# Minibinder replacements at the interface with RelE

The target was the addiction module toxin RelE from Nitrospirota, or possibly one domain of it.

Target sequence: MMWVVQYDERLEEWLETIPADIKAKVLRIVDMLIMFGPHHVREPYVKHVEGQRKLFEIRAKGKDGIARVFYCTISGQRIVLLHGFMKKTVETPKREIDIAIKRMQEVTHG

Starting minibinder sequence: DEEEEEELEEKKEELSILIKMLKFLADQLSDALAEYIKYVLAGDEEAEGKMKEVADEIDDIKQDIKYLMKQIDGKIIEILEEQ

The predicted pose of the binder on its target:
């Protein structure tokens, strides 16, 4: 069973700005999502966003930080990477979640 | 009964997927080790920086493999307890 991954252009640009080891970890987790599907890629790599049925968060730890990358699942076995940020606090700020939700709505409706 | 047989087959399928994940990570580790050795042999200042980055990647992949091995062990125990 093969999944198709799409990248929001703004996320793709952001990925070029983060530490190489963290970017490599993000891409490795994405490869696992493609190969095995979202049902089999779980904690510690991925966490479901509470209150958002189709929204998930990749957690990619590197030497000097943690990147968090939001993605959603849509029909047709598609995964869309929406938004990413470098963790500055233990909790994910509401602002970052709201950006991801807005972008998820863009790909769901068009 | 039929429900128990279905559950056992699902656990066996999950184990198969975990083993395929292990193969994927092992291939990733092998590629990283080859790249590390390439930079060690090159020996210049640029290679030294990349060598450190690849070493960090190797450690991360090893941690992922360790975690995955624990998941595989647990699934094997579940299957054996149902036989």
């Amino acid at each position: 069973m093969m999944w198709v991954v799409q990248y929001d252009e703004r996320l793709e640009e952001w990925l070029e700005t983060i530490p190489a080891d963290i970017k490599a970890k993000v891409l490795r987790i994405v490869d696992m999502l493609i190969m095995f599907g979202p049902h089999h890629v779980r904690e510690p790599y991925v966490k479901h966003v509470e209150g958002q049925r189709k929204l998930f968060e990749i957690r990619a730890k590197g030497k000097d930080g943690i990147a968090r990358v939001f993605y959603c699942t849509i029909s047709g076995q598609r995964i869309v990477l929406l938004h990413g940020f470098m963790k500055k606090t233990v909790e994910t700020p509401k602002r970052e979640i709201d950006i991801a939700i807005k972008r998820m709505q863009e790909v769901t409706h068009g | 009964d039929e429900e128990e047989e279905e559950e056992l087959e699902e656990k066996k399928e999950e184990l198969s997927i975990l083993i395929k994940m292990l193969k994927f990570l092992a291939d990733q580790l092998s590629d990283a080790l080859a790249e590390y050795i390439k930079y060690v042999l090159a020996g210049d200042e640029e290679a030294e920086g990349k060598m450190k980055e690849v070493a960090d990647e190797i450690d991360d992949i090893k941690q992922d493999i360790k975690y995955l091995m624990k998941q595989i062990d647990g699934k094997i125990i579940e299957i054996l307890e149902e036989q």

Every structure and binding effect described here was predicted by computation, and none was measured.

## The target surface from R28 to R42

The outcome of E14K and E57D, made together in the starting binder, was a predicted loss of binding. E14, on the binder's first helix, had only grazed target R42, while E57, on the second helix, had formed a salt bridge with target R28. The variant could not be placed on the target with confidence, so its new contacts were unknown. A lysine might be repelled by R42, and the shorter aspartate might fall short of R28, but the two effects could not be separated. The starting design remained the running best.

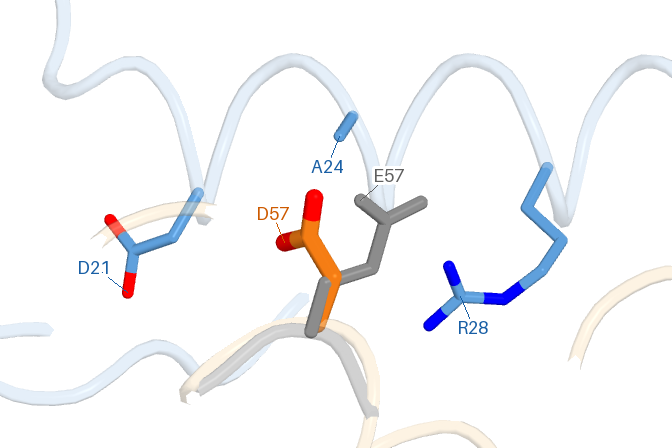
E57D near target D21, A24 and R28, with the variant overlaid on the earlier pose; in the close-ups, old side chains are gray, new ones orange and target residues blue. Throughout, dashed lines are the polar contacts of just the one model drawn; a bond that most other predictions lack is treated as absent in the text.

Bearing I17A and M21F in its first helix, the binder was predicted to bind less strongly than the running best. I17 had rested against target H40, and M21 against target F36 and H40. No reliable pose emerged for the variant. Alanine offers little surface to these rings, and phenylalanine is bulkier and less adaptable than methionine, so either replacement could have spoiled the fit. Neither was kept.

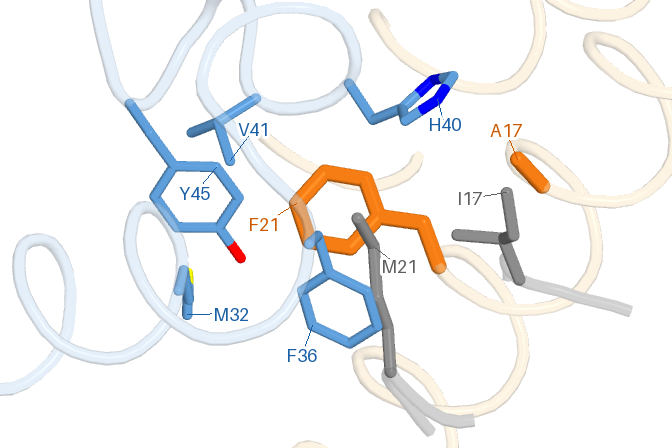
I17A and M21F with target M32, F36, H40, V41 and Y45.

For the F24V design, predicted binding was weaker than that of the running best. Binder F24, on the first helix, had lain across target R28, D31, M32, M35 and F36. The valine variant had no dependable placement. Valine is nonpolar but small and branched close to the backbone, and it probably could not cover the broad patch occupied by the ring. F24 was retained.

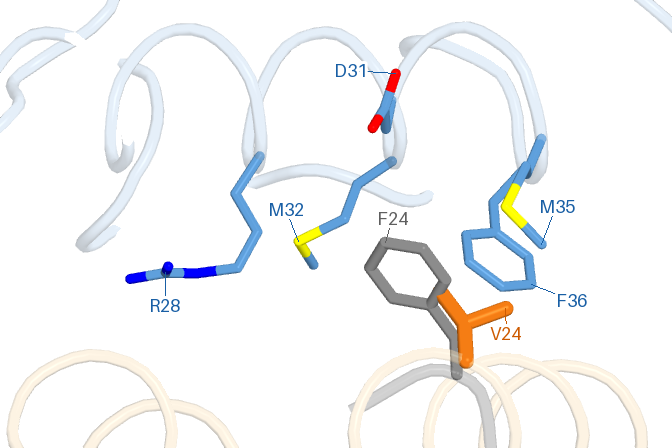
F24V beside target R28, D31, M32, M35 and F36, with the variant overlaid on the earlier pose.

F24D, at the same binder position, was a predicted regression from the running best. Again the binding mode was uncertain. Aspartate could in principle pair with target R28, but it would also bring a negative charge toward target D31 and the nonpolar M32, M35 and F36. Together with the valine result, this suggested that the site needed a large hydrophobic side chain, and F24 stayed.

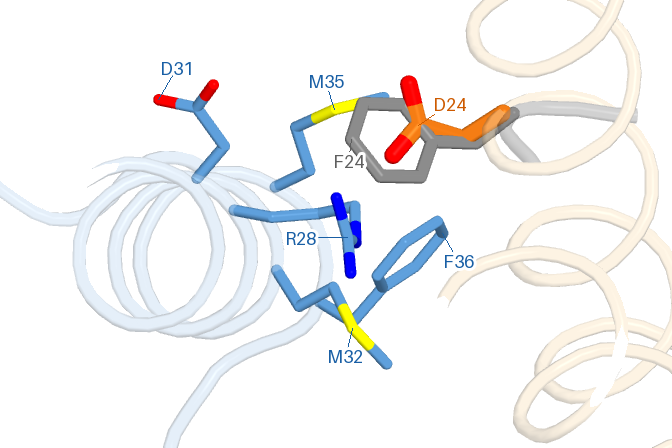
F24D beside target R28, D31, M32, M35 and F36, with the variant overlaid on the earlier pose.

## The binder's second helix, from target A20 to the Y45 loop

D56W and D60Q together were flagged for a predicted loss of affinity. On the binder's second helix, D56 had made only marginal contact with target K63, whereas D60 had packed against target K25 and formed salt bridges with K25 and R28. The variant yielded no trustworthy pose. The pair added a bulky ring and removed negative charge opposite basic target residues, but which change mattered was unresolved. Both were discarded.

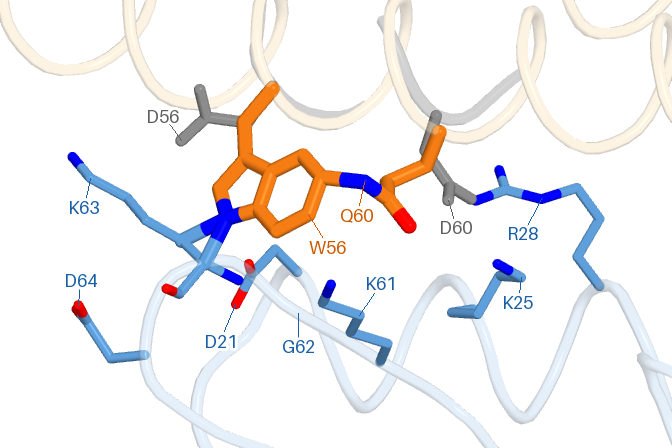
D56W and D60Q with target D21, K25, R28, K61, G62, K63 and D64.

When I61D and Y67H were introduced into the second helix, predicted binding weakened. Binder I61 had packed against target R28. Binder Y67 had lain against target P44 and formed a hydrogen bond with the backbone of E43 in the same loop. The variant's position on the target could not be established. Aspartate may have removed useful packing along the arginine side chain, and histidine may have been too short to replace the tyrosine hydroxyl. The starting design was still the running best.

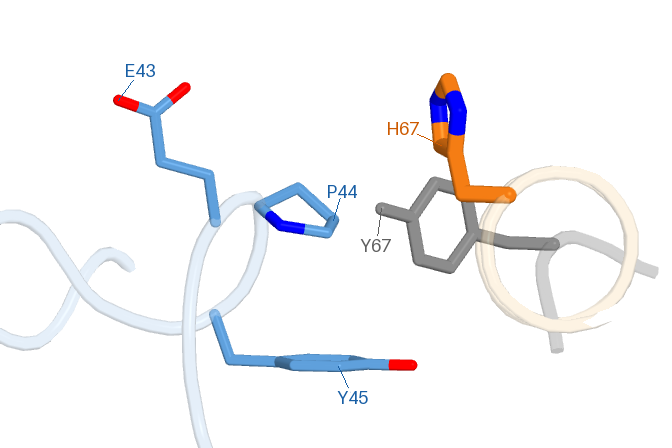
Y67H beside target E43, P44 and Y45.

The outcome of L41K and E57I was a large gain in predicted binding. Binder position 41, on the first helix, had no persistent target contact as either leucine or lysine. At position 57, the salt bridge to target R28 gave way to isoleucine packing against target D21 and A24. A nonpolar side chain suits the small methyl group of an alanine, and this packing was the likelier source of the gain, although an indirect contribution from L41K could not be excluded. The salt bridge from position 57 was evidently dispensable. This design became the running best, with both replacements carried forward.

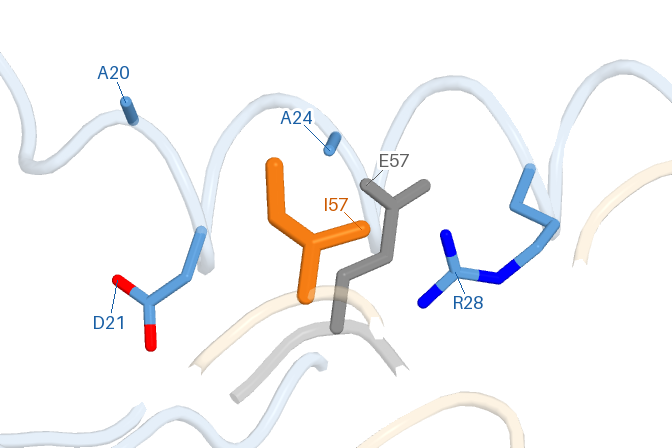
E57I with target A20, D21, A24 and R28.

Bearing D60G, the new running best was predicted to bind more strongly still. Binder D60 had packed against target K25 and paired with K25 and R28, whereas glycine barely reached R28. Elsewhere, binder D64 regained a salt bridge with R28, binder Y67 gained packing against target Y45, and binder D56 no longer sat unfavorably close to the like charge of target D21.

Glycine usually destabilizes a helix, but here the missing side chain may have let neighboring residues settle into better positions. Glutamine, tried earlier alongside D56W, would not have freed that space. D60G was carried forward in the running best.

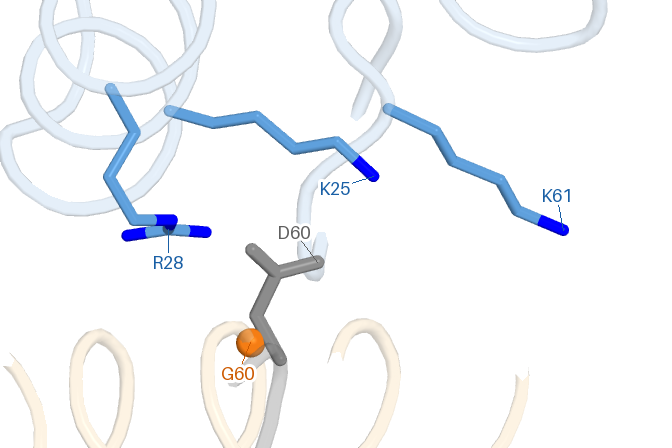
D60G with target K25, R28 and K61.

For the design combining I61W and D64V, predicted binding was far weaker than that of the running best. Binder I61 had packed against target R28. Binder D64 had formed salt bridges with target K25 and R28, and had both packed against and hydrogen-bonded to target Y45. No credible pose was obtained after the replacements. Valine cannot make those polar interactions, and tryptophan may have crowded R28, though their separate contributions were unknown. Neither was adopted.

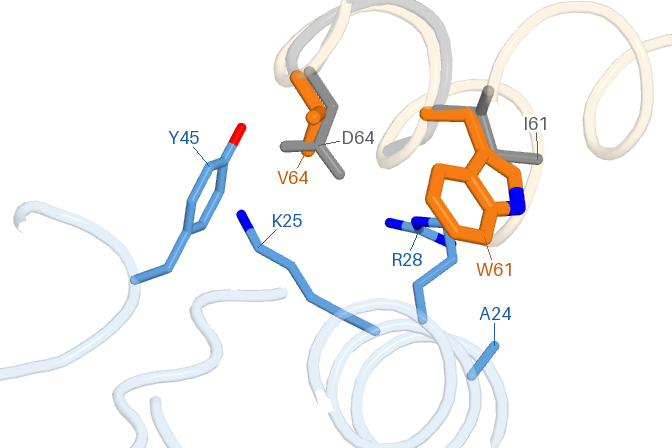
I61W and D64V with target A24, K25, R28 and Y45, with the variant overlaid on the earlier pose.

L68I and Q71E, farther along the second helix, amounted to a predicted improvement on the running best. Neither original binder residue had touched the target consistently. I68 now brushed target Y45, while E71 remained without a stable contact. The added negative charge might have complemented nearby basic target residues, but the contacts did not explain the gain or assign it to either replacement. Both entered the running best.

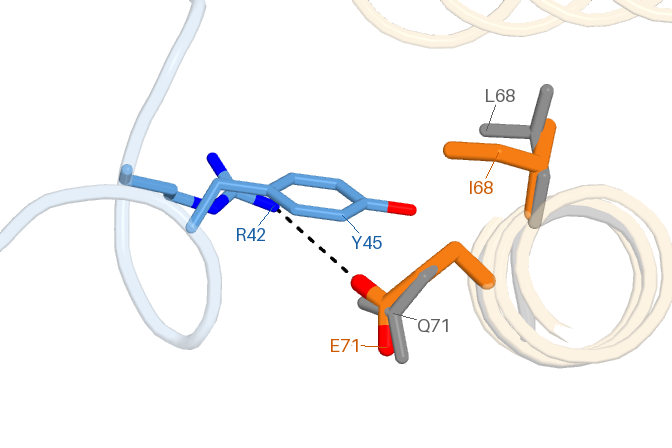
L68I and Q71E with target R42 and Y45.

D56L registered no real change in predicted affinity. Binder D56 had packed against target D21, and leucine kept that contact while also reaching target K63. Replacing an acid beside another acid might have been expected to help, but the close approach of those charges had already disappeared with D60G, perhaps leaving little to gain. The running best kept D56.

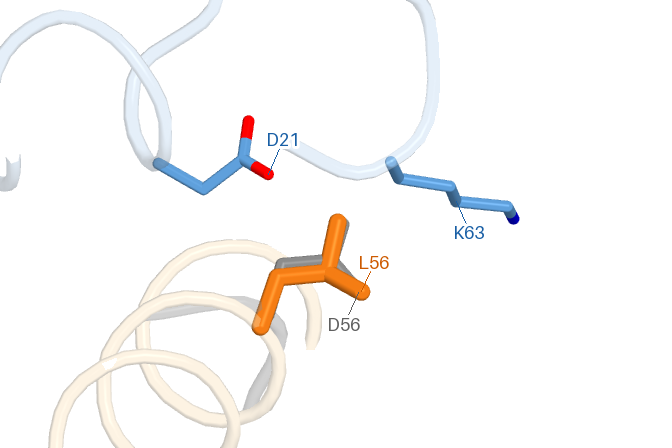
D56L with target D21 and K63.

When D64E was introduced, predicted binding weakened. Glutamate preserved the binder's packing against target K25 and its salt bridge with R28. However, it lost the salt bridge with K25, along with the hydrogen bond and packing that aspartate had made with target Y45. Binder I57 also lost contact with target A20, and binder Y67 with Y45.

The charge was unchanged, so the extra methylene group probably misplaced the carboxylate and disturbed the neighboring contacts. A need for a short acid here was also consistent with the earlier design containing D64V. D64 was retained.

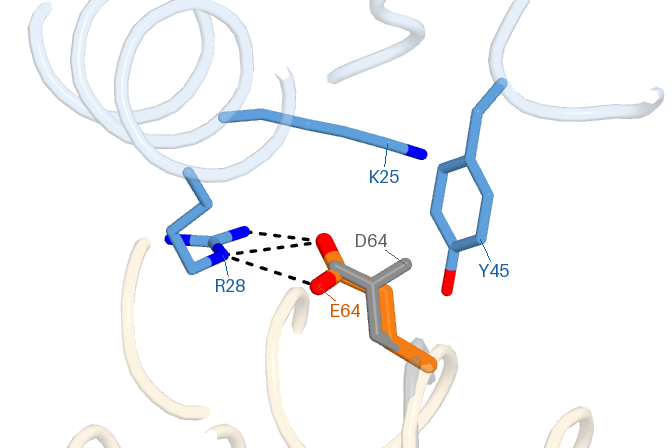
D64E with target K25, R28 and Y45.

## The binder's first helix and outlying positions

The outcome of E13I was no real change in predicted binding. This position on the binder's first helix had no lasting target contact with either side chain. Nearby, binder E14 gained a salt bridge with target R42, while binder M21 lost its packing against target H40. These shifts may have offset each other, or both may have been minor. The replacement was not carried forward.

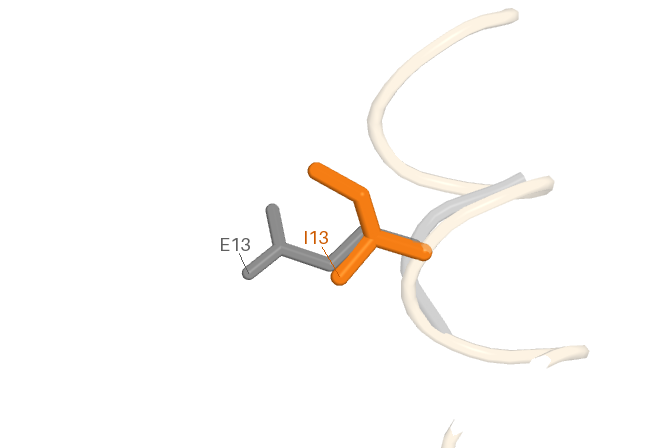
E13I, with no target residue close enough to be drawn.

Bearing I17V, the binder was predicted to bind with about the same strength. Binder I17 had packed against target F36 and H40 in the running best, and valine did the same. A slightly smaller branched, nonpolar side chain therefore appeared sufficient. Whether alanine was too small remained open, because I17A had been tried only with M21F. The running best kept I17.

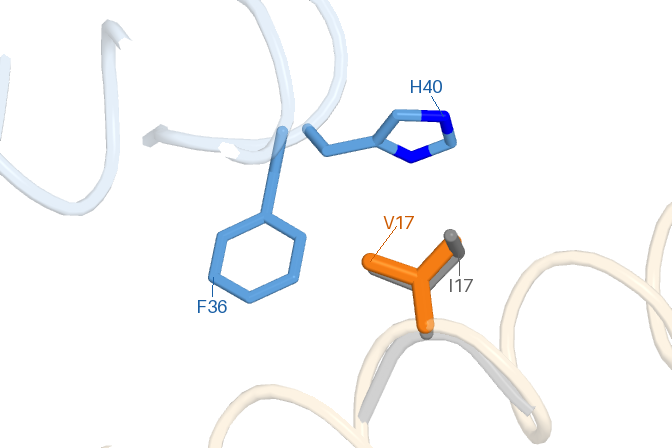
I17V against target F36 and H40.

For the E78Q design, predicted binding was on par with that of the running best. Position 78 lay near the end of the binder's second helix, and neither glutamate nor glutamine engaged the target steadily. Removing a charge so far from the interface apparently mattered little, and E78 was left in place.

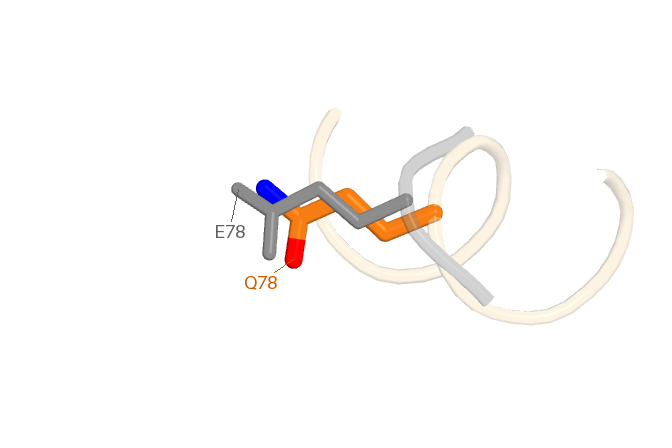
E78Q, with no target residue close enough to be drawn.

E6R and Q28V, both on the first helix, produced a large predicted regression from the running best. Binder position 6 had no regular target contact before or after. Binder Q28 had packed against target R28, but V28 lay against target Y45, and the binder as a whole adopted a different pose. Losing the glutamine may have undermined the original arrangement, although the charge reversal at position 6 could also have contributed. Neither replacement was kept.

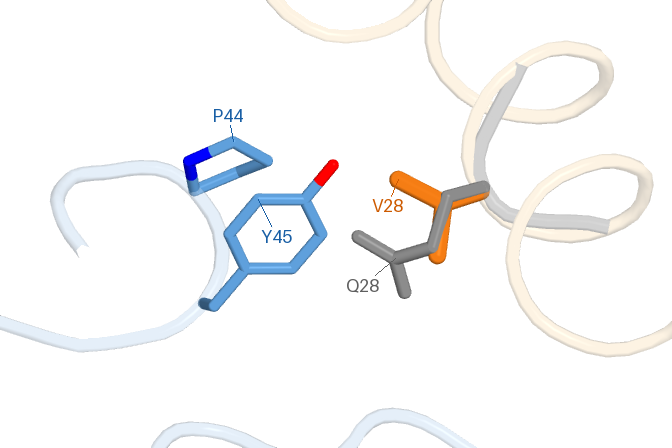
Q28V with target P44 and Y45, with the earlier binder overlaid on the new pose.

## The final interface

The best design overall carried L41K, E57I, D60G, L68I and Q71E. It was predicted to bind far better than the starting design, and its interface was modelled with confidence.

Final minibinder sequence: DEEEEEELEEKKEELSILIKMLKFLADQLSDALAEYIKYVKAGDEEAEGKMKEVADIIDGIKQDIKYIMKEIDGKIIEILEEQ

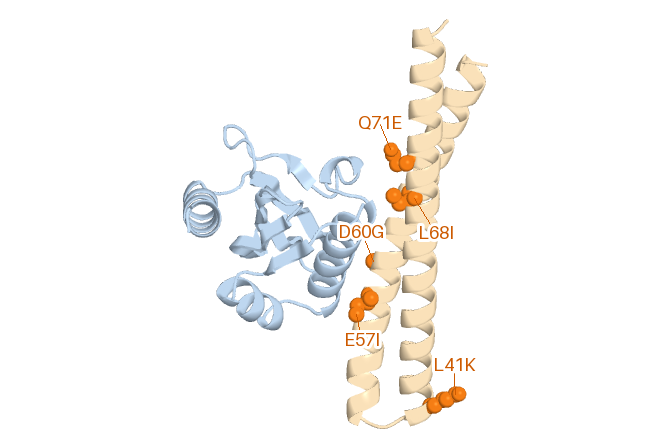
The whole final complex, with the target in pale blue, the binder in pale orange and the side chains that differ from the start as orange spheres.

On the binder's first helix, the predictions favored a large hydrophobic residue at position 24, where phenylalanine covered target D31, M32 and M35 and neither valine nor aspartate could substitute. Nonpolar residues at 17 and 21 met target F36 and H40, with isoleucine or valine serving at 17. Binder K20 added packing against F36, and binder Q28 against target R28.

On the second helix, the predictions favored isoleucine at 57 against target A20, D21 and A24, although it was tested only together with L41K. Binder E53 and D56 flanked that contact, and position 56 also tolerated leucine. Glycine was preferred to aspartate at 60, and I61 packed against target R28. Position 64 called for aspartate, whose short acidic side chain engaged target K25, R28 and Y45 together. Y67 held the target loop through the E43 backbone, P44 and Y45.

The predictions argued against shrinking F24 or lengthening D64. Less directly, because the replacements came in pairs, they cautioned against altering M21, Q28, I61 or Y67, or making position 64 nonpolar. Replacements at the noncontacting positions 13 and 78 offered no predicted benefit. Overall, the modelled interface favored well-fitted nonpolar packing and a precisely placed aspartate over additional acids facing target K25 and R28.